Researcher: The target is a tail assembly chaperone from unclassified Caudoviricetes: MTMNKTTGQFETADGTVHEGIRIMLQDKLQLERTARIKKWDVQESPFTTTAFLVWHAAKREKITELSFEEFSDQIIDATMDTEGDDSDLAQS

The starting design is an antibody Fv: VH: DVQLVESGGGLVQPGGSRKLSCSASGFTLNSFAMHWVRQAPEKGLEWVAYIGIRGNKIYYADTVKGRFTISRDDPKNTLFLQMTSLRSEDTAMYYCVRYGLLIGDPNWYFWGQGTTLTVSS VL: DIVMTQATSSVPVTPGESVSISCRSSKSLVDDDGDNYLYWFLQRPGQSPQLLIYRADDRLSGVPDRFSGSGSGTAFTLTISRLEAEDVGVYYCMQKEHYIMTFGAGTKLELK

Predicted starting complex, target first:
Amino acid sequence: MTMNKTTGQFETADGTVHEGIRIMLQDKLQLERTARIKKWDVQESPFTTTAFLVWHAAKREKITELSFEEFSDQIIDATMDTEGDDSDLAQS
Amino acid sequence: DVQLVESGGGLVQPGGSRKLSCSASGFTLNSFAMHWVRQAPEKGLEWVAYIGIRGNKIYYADTVKGRFTISRDDPKNTLFLQMTSLRSEDTAMYYCVRYGLLIGDPNWYFWGQGTTLTVSS
Amino acid sequence: DIVMTQATSSVPVTPGESVSISCRSSKSLVDDDGDNYLYWFLQRPGQSPQLLIYRADDRLSGVPDRFSGSGSGTAFTLTISRLEAEDVGVYYCMQKEHYIMTFGAGTKLELK
């Protein structure tokens, strides 16, 4: 049995999309620690959650060294996709 | 080729005003946050000001607050530093600095050649 | 306000030797992941500063491997092994707190 891969992407101000950023367990664990400290409601903040996971993965992969605040100020959007999710039309 | 070319320095009397320009070429300025950094003669580097991509985040060093104004004219690919109430301690080489999001960009931190301001009677 | 201290202002050097340059910060530069946001720049005579090391110990692409950074928290070191004549100049440590840069006073390497 293999786990589905989740990858993130972000768009910079010049319109370039940077994709293929693997989201790993350590990124999710850091989200939980930060959410507790910052008192974020992870379930009610899907855009903050997605942006944080993509940012932290990008930082871990040495794509960016910016802080989360700086990163969020400079990108247009961030999204994630899960590999092998063939039923996305049925999900909401 | 990425270039940053500063201009507008020279000799100014104390209490005077000067506007520095930083002309960018080889890239679109509107995609980058920008800084001014200065270096007094035979001294170290001192950060002066920051302006974000959309221009809504602006920060100054305490030594220049209220006297200096950073601005950008992205259609003209130009960064500015308006300086007023100049003092002798403002004498320095002034650099504009591009700071980028992506570590893989070979011009991630890119510094211009500088323009010299001398504040003297 | 963060103060960056380079206690040594000048070091006479000979090509081929190893030299170390120290930097201290008044506040810890480590983030929640254990990464240290400390940078090293070289300014060669008559030139603009250039970045050598980011995150305390990560060498920028194209920087020779004789340059290495180390340290954590408030104390950091740049080491140059087998120094070459073109390595002379002023070395600055820098920290960045989001949008604001703070530089040390610099350490000059000069030939004996």

How does it sit?

Modeller: All structures and binding effects here are computed, not measured. Numbering is sequential along each chain; binder residues are marked heavy or light, and the rest are the target's.

In CDR-H3, heavy L101 rests against target F10, T12 and L66, while heavy I103 lies along K62 to E65, pairing backbones with I63. In CDR-L1, light D31, light D33 and light D35 form salt bridges with target K59. Both chains surround target E65, and CDR-H2 and CDR-L3 meet the helix spanning E69 to Q74.

Researcher: Is predicted binding worse or better with heavy Y50E/light D32Y?

Modeller: Far worse. Originally, heavy Y50 only grazes target Q74, and light D32 grazes Q30. The variant cannot be placed reliably, and such faint contacts do not explain why.

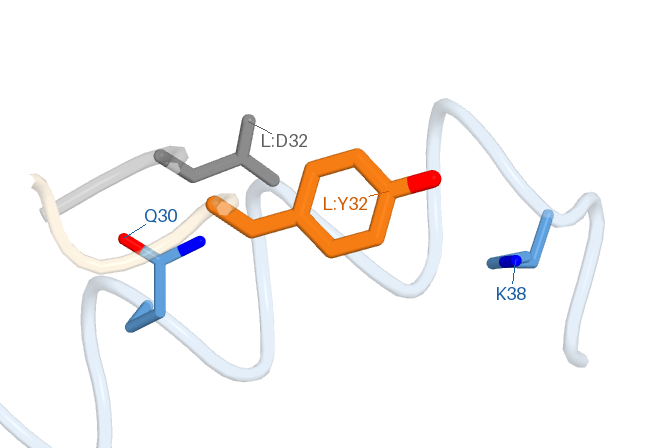
Light D32Y overlaid on the earlier pose near target Q30 and K38, with the old side chain gray, the new orange and target residues blue. In every panel, a dashed line is a polar contact in that particular model; the text follows the consensus of the predictions, so the two can differ.

Researcher: Is heavy R54W/heavy I103L/light D32L predicted to strengthen or weaken binding?

Modeller: To weaken it. Heavy W54 gains contact with target A13, D73 and I76, and light L32 with I37 and K38. But heavy L103 loses isoleucine's hold on K62 to E65, and heavy K57 loses its salt bridges. The new packing apparently cannot compensate.

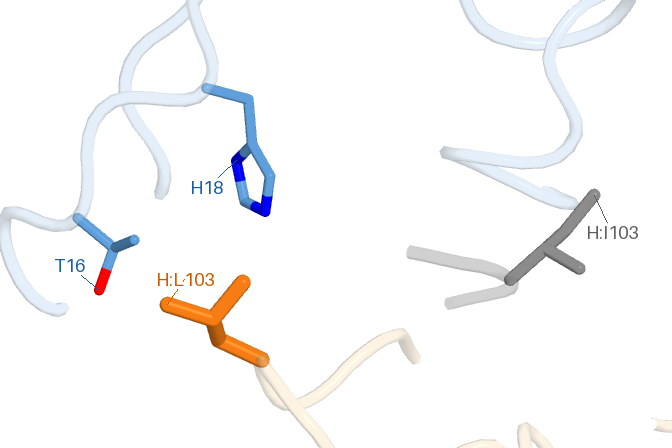
Heavy I103L near target T16 and H18, with the old binder overlaid on the new pose.

Researcher: How should light D35Y/light R55K affect complex formation?

Modeller: It is predicted to be strongly disfavoured, with no dependable pose. Tyrosine removes the charge pairing light D35 with target K59. Lysine stays positive but may not reproduce the hydrogen bonds from light R55 to the K59 and T64 backbone.

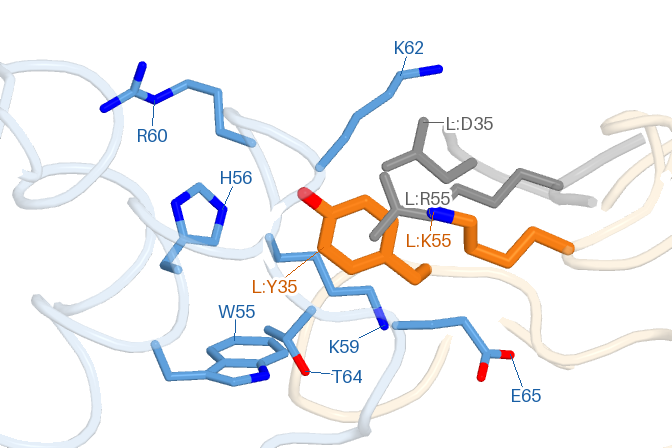
Light D35Y/light R55K beside target K59, T64 and E65.

Researcher: After light D31Y/light K96F, does the antibody bind more or less avidly?

Modeller: Far less avidly, the prediction suggests. Aromatic rings cannot replace the salt bridges from light D31 to target K59 and from light K96 to E65 and E70. That may be why no convincing arrangement emerges.

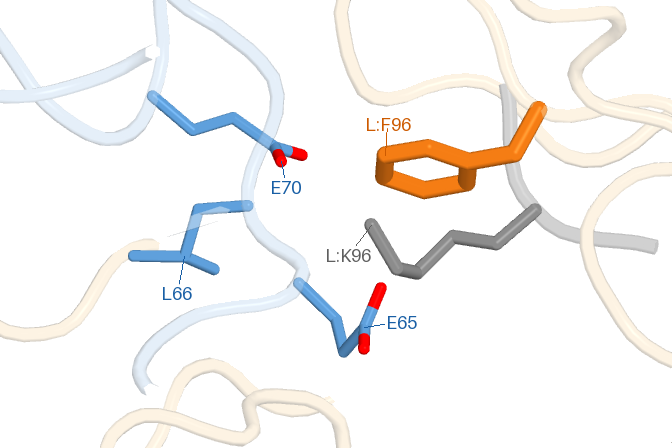
Light K96F beside target E65, L66 and E70.

Researcher: Is binding worse or better with heavy L101A/light D33W?

Modeller: Worse, as modelled. Heavy A101 keeps the backbone hydrogen bond to target T64 but loses the packing against F10, T12 and L66, probably being too short. Light W33 lies against W55, H56 and K59, giving up aspartate's hydrogen bond and salt bridge.

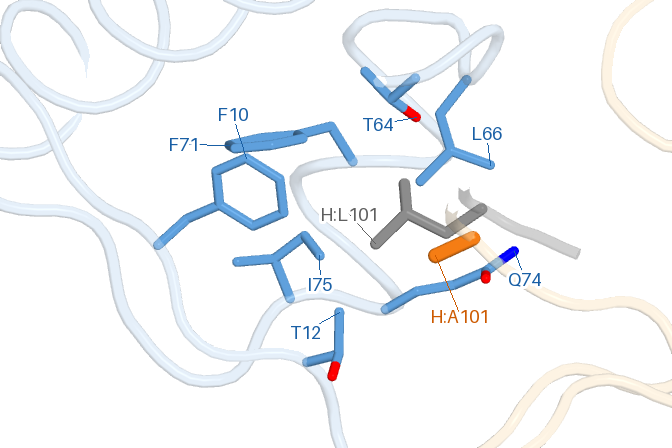
Heavy L101A among target F10, T12, T64 and L66.

Researcher: Should light Y37D/light R55Q strengthen or weaken binding?

Modeller: It is predicted to weaken it greatly, leaving the placement uncertain. Both original residues lean on target K59 and E65. Adding an acid and removing a positive charge beside E65 plausibly makes that neighbourhood repulsive.

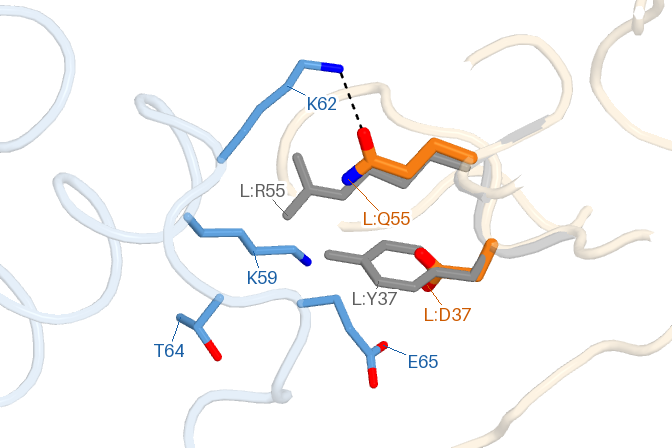
Light Y37D/light R55Q beside target K59, K62, T64 and E65.

Researcher: Predict the effect of heavy S31A/heavy W108F/light D58A on complex formation.

Modeller: It is predicted to be disfavoured. Heavy A31 touches target D14, and heavy F108 preserves contact with E65, but light A58 loses the salt bridge to K62. That loss may contribute, alongside reduced packing elsewhere. The starting design remains the running best.

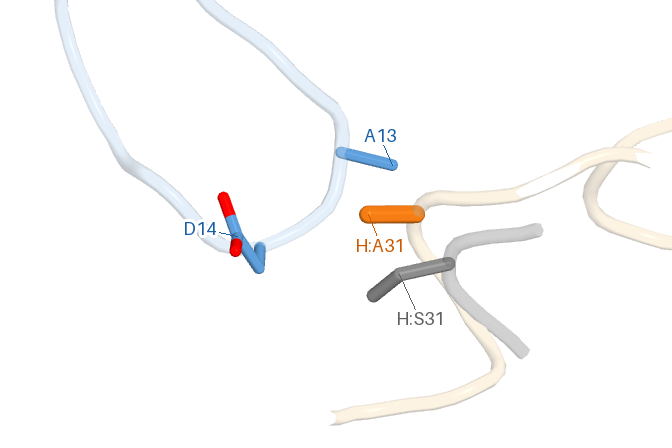
Heavy S31A beside target A13 and D14.

Researcher: Does heavy I53T/heavy L101V/light H98N bind more or less avidly?

Modeller: More avidly, by prediction, and it becomes the running best. Heavy T53 keeps target Q74 but releases A13. Heavy V101 trades F10 for I75 while retaining T12, L66 and the bond to T64. Light N98 keeps the hydrogen bond to S67 and exchanges E70 packing for a hydrogen bond to E69. Valine may suit the hydrophobic patch and asparagine the polar helix, but their effects are not separated.

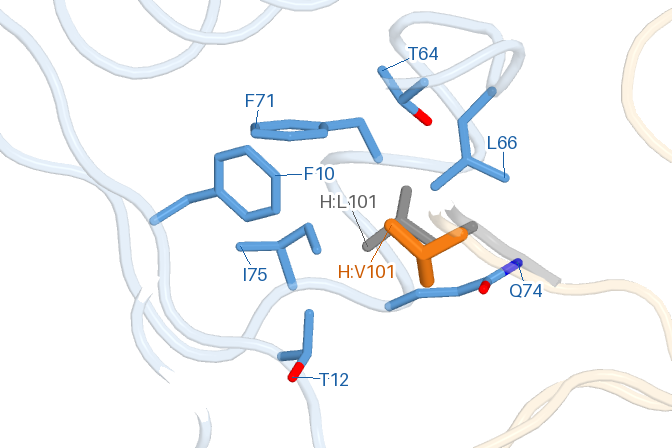
Heavy L101V among target F10, T12, L66 and I75.

Researcher: On that background, is binding worse or better with heavy G55R/heavy I103V?

Modeller: Neither; predicted binding is about the same, so the running best stays. Heavy position 55 makes no lasting contact either way. Heavy V103 loses packing with target K62 and E65 but keeps the backbone pairing with I63, which may matter more.

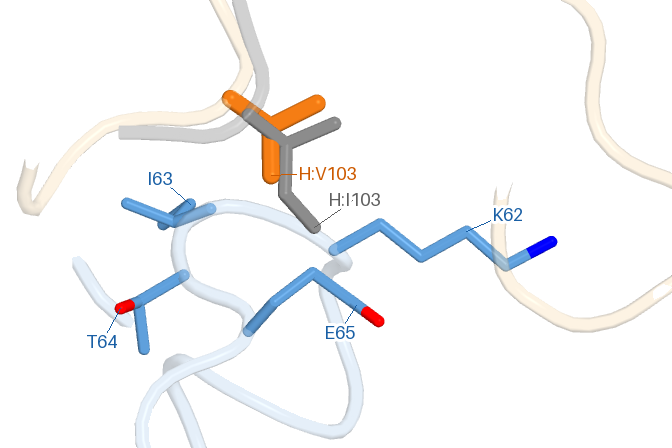
Heavy I103V along target K62 to E65.

Researcher: Is light D32Y/light D58S/light Y99E predicted to strengthen or weaken binding?

Modeller: To weaken it sharply, and the pose moves. Light Y32 leaves target Q30 for T34, K38 and W40, and light S58 loses the K62 salt bridge. Light E99 puts a negative charge beside E70 in place of a packed ring, so repulsion probably contributes.

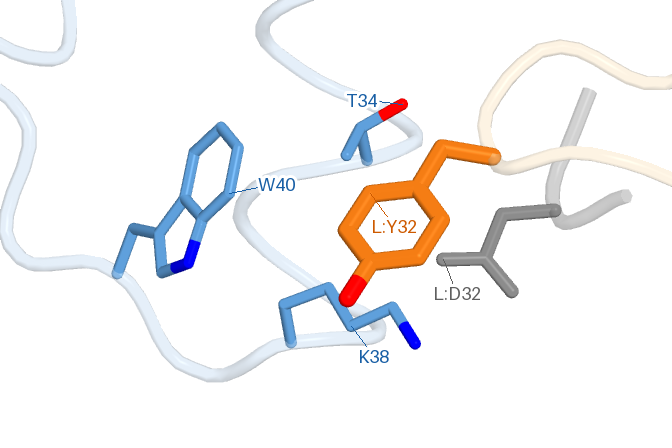
Light D32Y near target T34, K38 and W40, with the old binder overlaid on the new pose.

Researcher: What does heavy Y50W/light Y39F do to complex formation?

Modeller: It is predicted to be heavily disfavoured. In the running best, heavy Y50 hydrogen-bonds to target Q74 and light Y39 to E65. Neither replacement holds a contact, suggesting that one or both hydroxyls supply something a ring alone cannot.

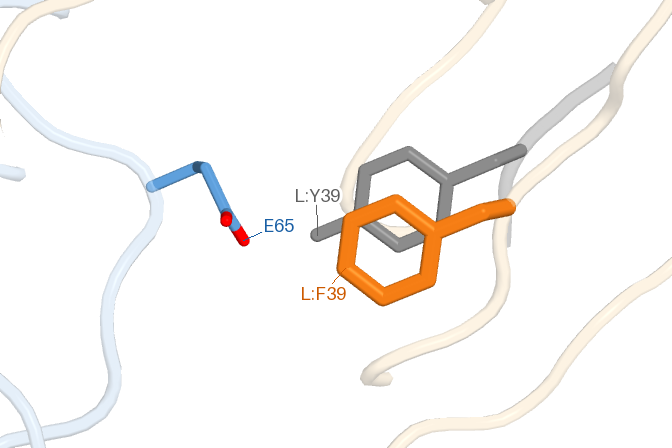
Light Y39F beside target E65.

Researcher: After light D33R/light N98L/light Y99R, is binding more or less avid?

Modeller: Much less avid, as computed, with no trustworthy pose. This step reverses the charge of light D33, a partner of target K59, which likely causes repulsion. It also removes the amide bonding to S67 and E69 and the tyrosine contacting E70 and D73.

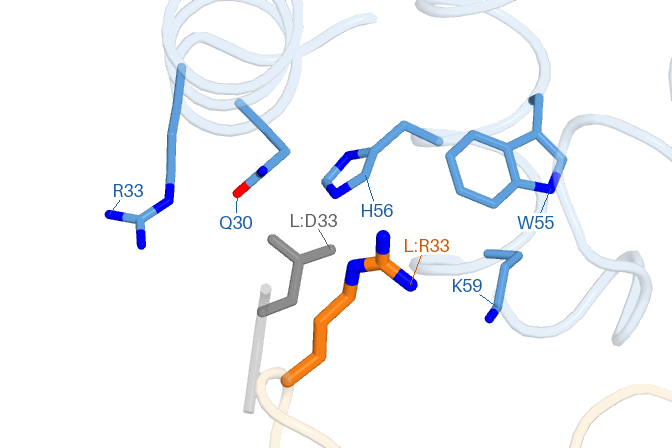
Light D33R near target Q30, H56 and K59.

Researcher: Is predicted binding worse or better with heavy G55R/heavy Y99I?

Modeller: Better, and both substitutions join the running best. Heavy I99 replaces tyrosine's packing against target L66 with a backbone hydrogen bond to Q74. Heavy R55 still has no stable partner, but heavy T53 gains hydrogen bonds to D73, while light D35 loses its K59 salt bridge. The benefit may be indirect, through the loops settling differently against the helix.

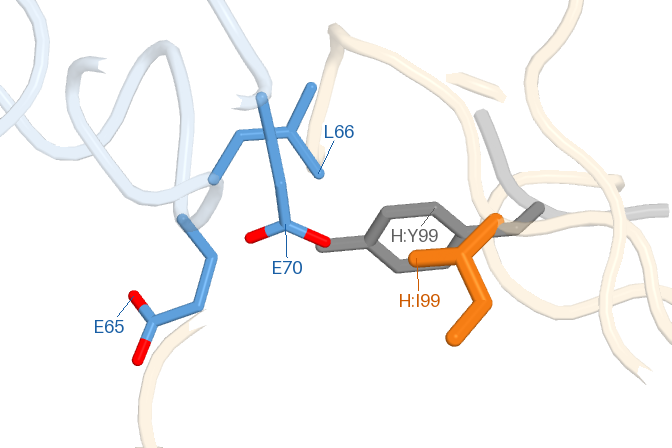
Heavy Y99I near target E65, L66 and E70.

Researcher: Should heavy T53P/heavy I103E/light N98Q strengthen or weaken binding?

Modeller: A large weakening is predicted. Heavy P53, lacking a hydroxyl and a backbone NH, loses the bonds to target D73. Heavy E103 leaves K62 to E65 and merely brushes H18, perhaps because its charge suits that stretch poorly. Light Q98 swaps the S67 hydrogen bond for contact with E69.

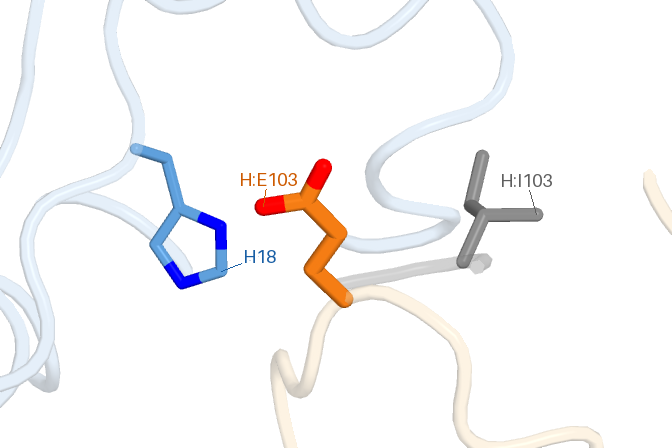
Heavy I103E near target H18, with the old binder overlaid on the new pose.

Researcher: Predict how heavy N56G/heavy I103P affects complex formation.

Modeller: It is expected to be disfavoured. Heavy G56 loses asparagine's hydrogen bond to target D73, and heavy T53 loses contacts there too. Heavy P103 still touches T64 and E65 but no longer pairs with I63, consistent with proline's restricted backbone and missing NH.

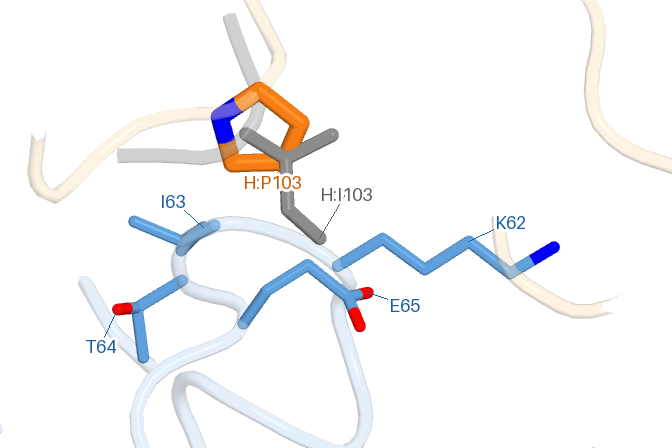
Heavy I103P along target K62 to E65.

Researcher: With heavy G52S/heavy I103V, does it bind more or less avidly?

Modeller: Apparently neither; predicted binding looks about unchanged, and neither substitution is kept. Heavy S52, like glycine, only skims target D73. Heavy V103 releases K62 but again pairs with I63, perhaps because valine shares isoleucine's beta-branching, which favours an extended backbone.

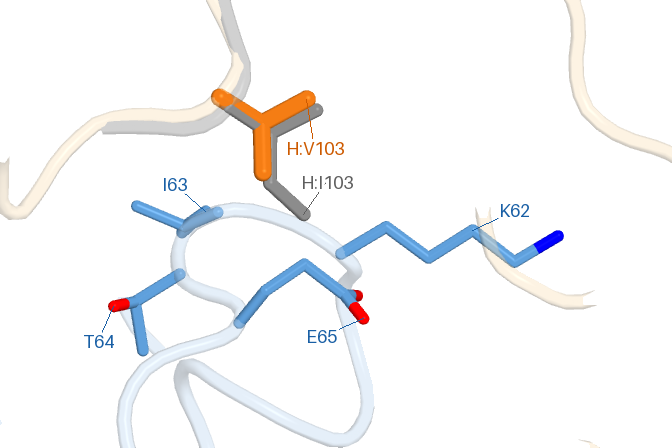
Heavy I103V beside target K62, I63, T64 and E65.

Researcher: Is binding worse or better with heavy I103Q/light Y37R/light Y54D?

Modeller: Far worse, in the prediction. Heavy Q103 keeps the pairing with target I63 but packs only against K62. Light R37 gains a salt bridge to E70 while losing the K59 hydrogen bond. Light D54 replaces a marginal framework contact with a probably repulsive charge near E65.

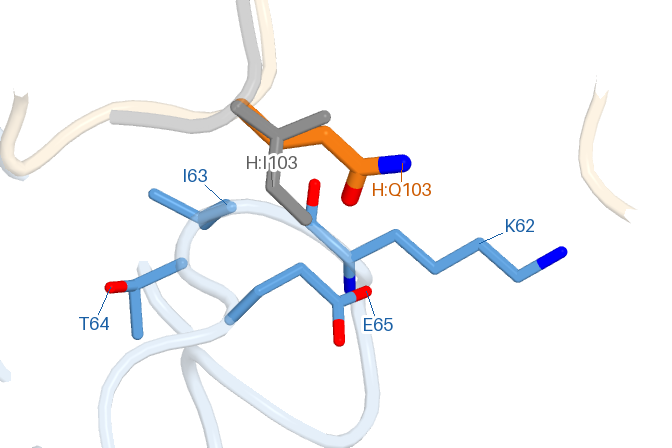
Heavy I103Q along target K62 to E65.

Researcher: Is light D32L/light Y54R predicted to strengthen or weaken binding?

Modeller: To weaken it, although light R54 gains a salt bridge to target E65. Light L32 reaches I37 and makes backbone hydrogen bonds to Q30 and R33, but forfeits aspartate's salt bridge with R33. Light Y37 also loses its bond to K59. The losses seem to outweigh the gains, though neither substitution can be singled out.

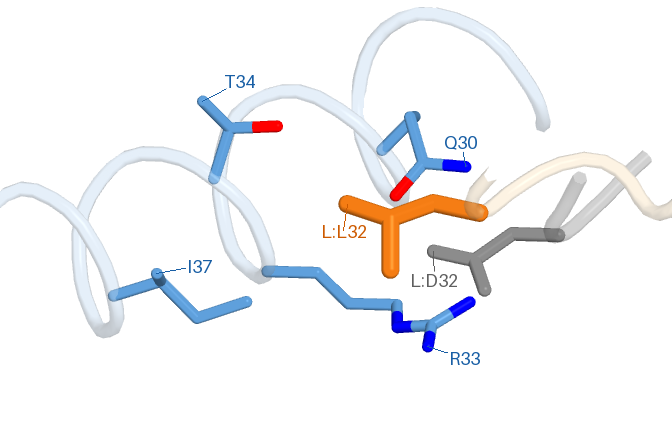
Light D32L near target Q30, R33, T34 and I37.

Researcher: Which design is best overall?

Modeller: The one carrying heavy I53T/heavy G55R/heavy Y99I/heavy L101V/light H98N. It is predicted to bind far better than the start, with a confidently modelled interface: VH: DVQLVESGGGLVQPGGSRKLSCSASGFTLNSFAMHWVRQAPEKGLEWVAYIGTRRNKIYYADTVKGRFTISRDDPKNTLFLQMTSLRSEDTAMYYCVRIGVLIGDPNWYFWGQGTTLTVSS VL: DIVMTQATSSVPVTPGESVSISCRSSKSLVDDDGDNYLYWFLQRPGQSPQLLIYRADDRLSGVPDRFSGSGSGTAFTLTISRLEAEDVGVYYCMQKENYIMTFGAGTKLELK

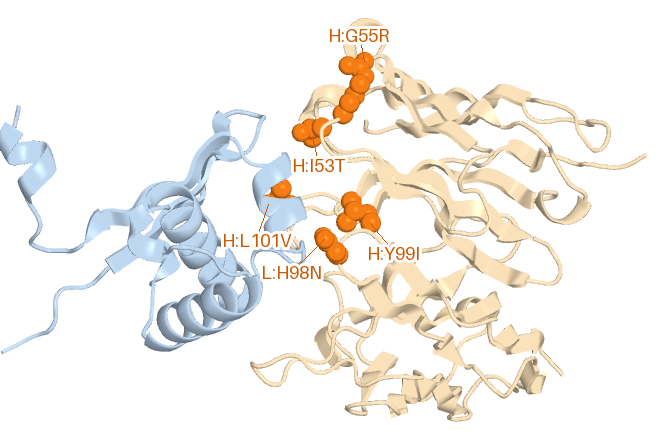
The whole final complex, with the target pale blue, the binder pale orange and side chains that differ from the start as orange spheres.

Researcher: What does this target want from a binder?

Modeller: Substitutions come in groups, so individual preferences are inferences. The predictions favour compact, branched hydrophobic residues in CDR-H3: valine at heavy 101 against target F10, L66, F71 and I75, and isoleucine or valine at heavy 103, pairing backbones with I63. Isoleucine also suits heavy 99.

Around that core, they favour acids at light 31 and 33 for target K59, light 32 for R33 and light 58 for K62. Target E65 suits light Y37, light Y39 and light R55, while E70 suits light K96 and light Y99. Small polar side chains supply hydrogen bonds, from heavy T53 and heavy N56 to D73 and from light N98 to S67.

The predictions argue against placing acids beside target E65 or E70, trading salt bridges for bulk, removing the hydroxyls of heavy Y50 and light Y39 together, shrinking heavy 101 to alanine, or giving up beta-branching at heavy 103.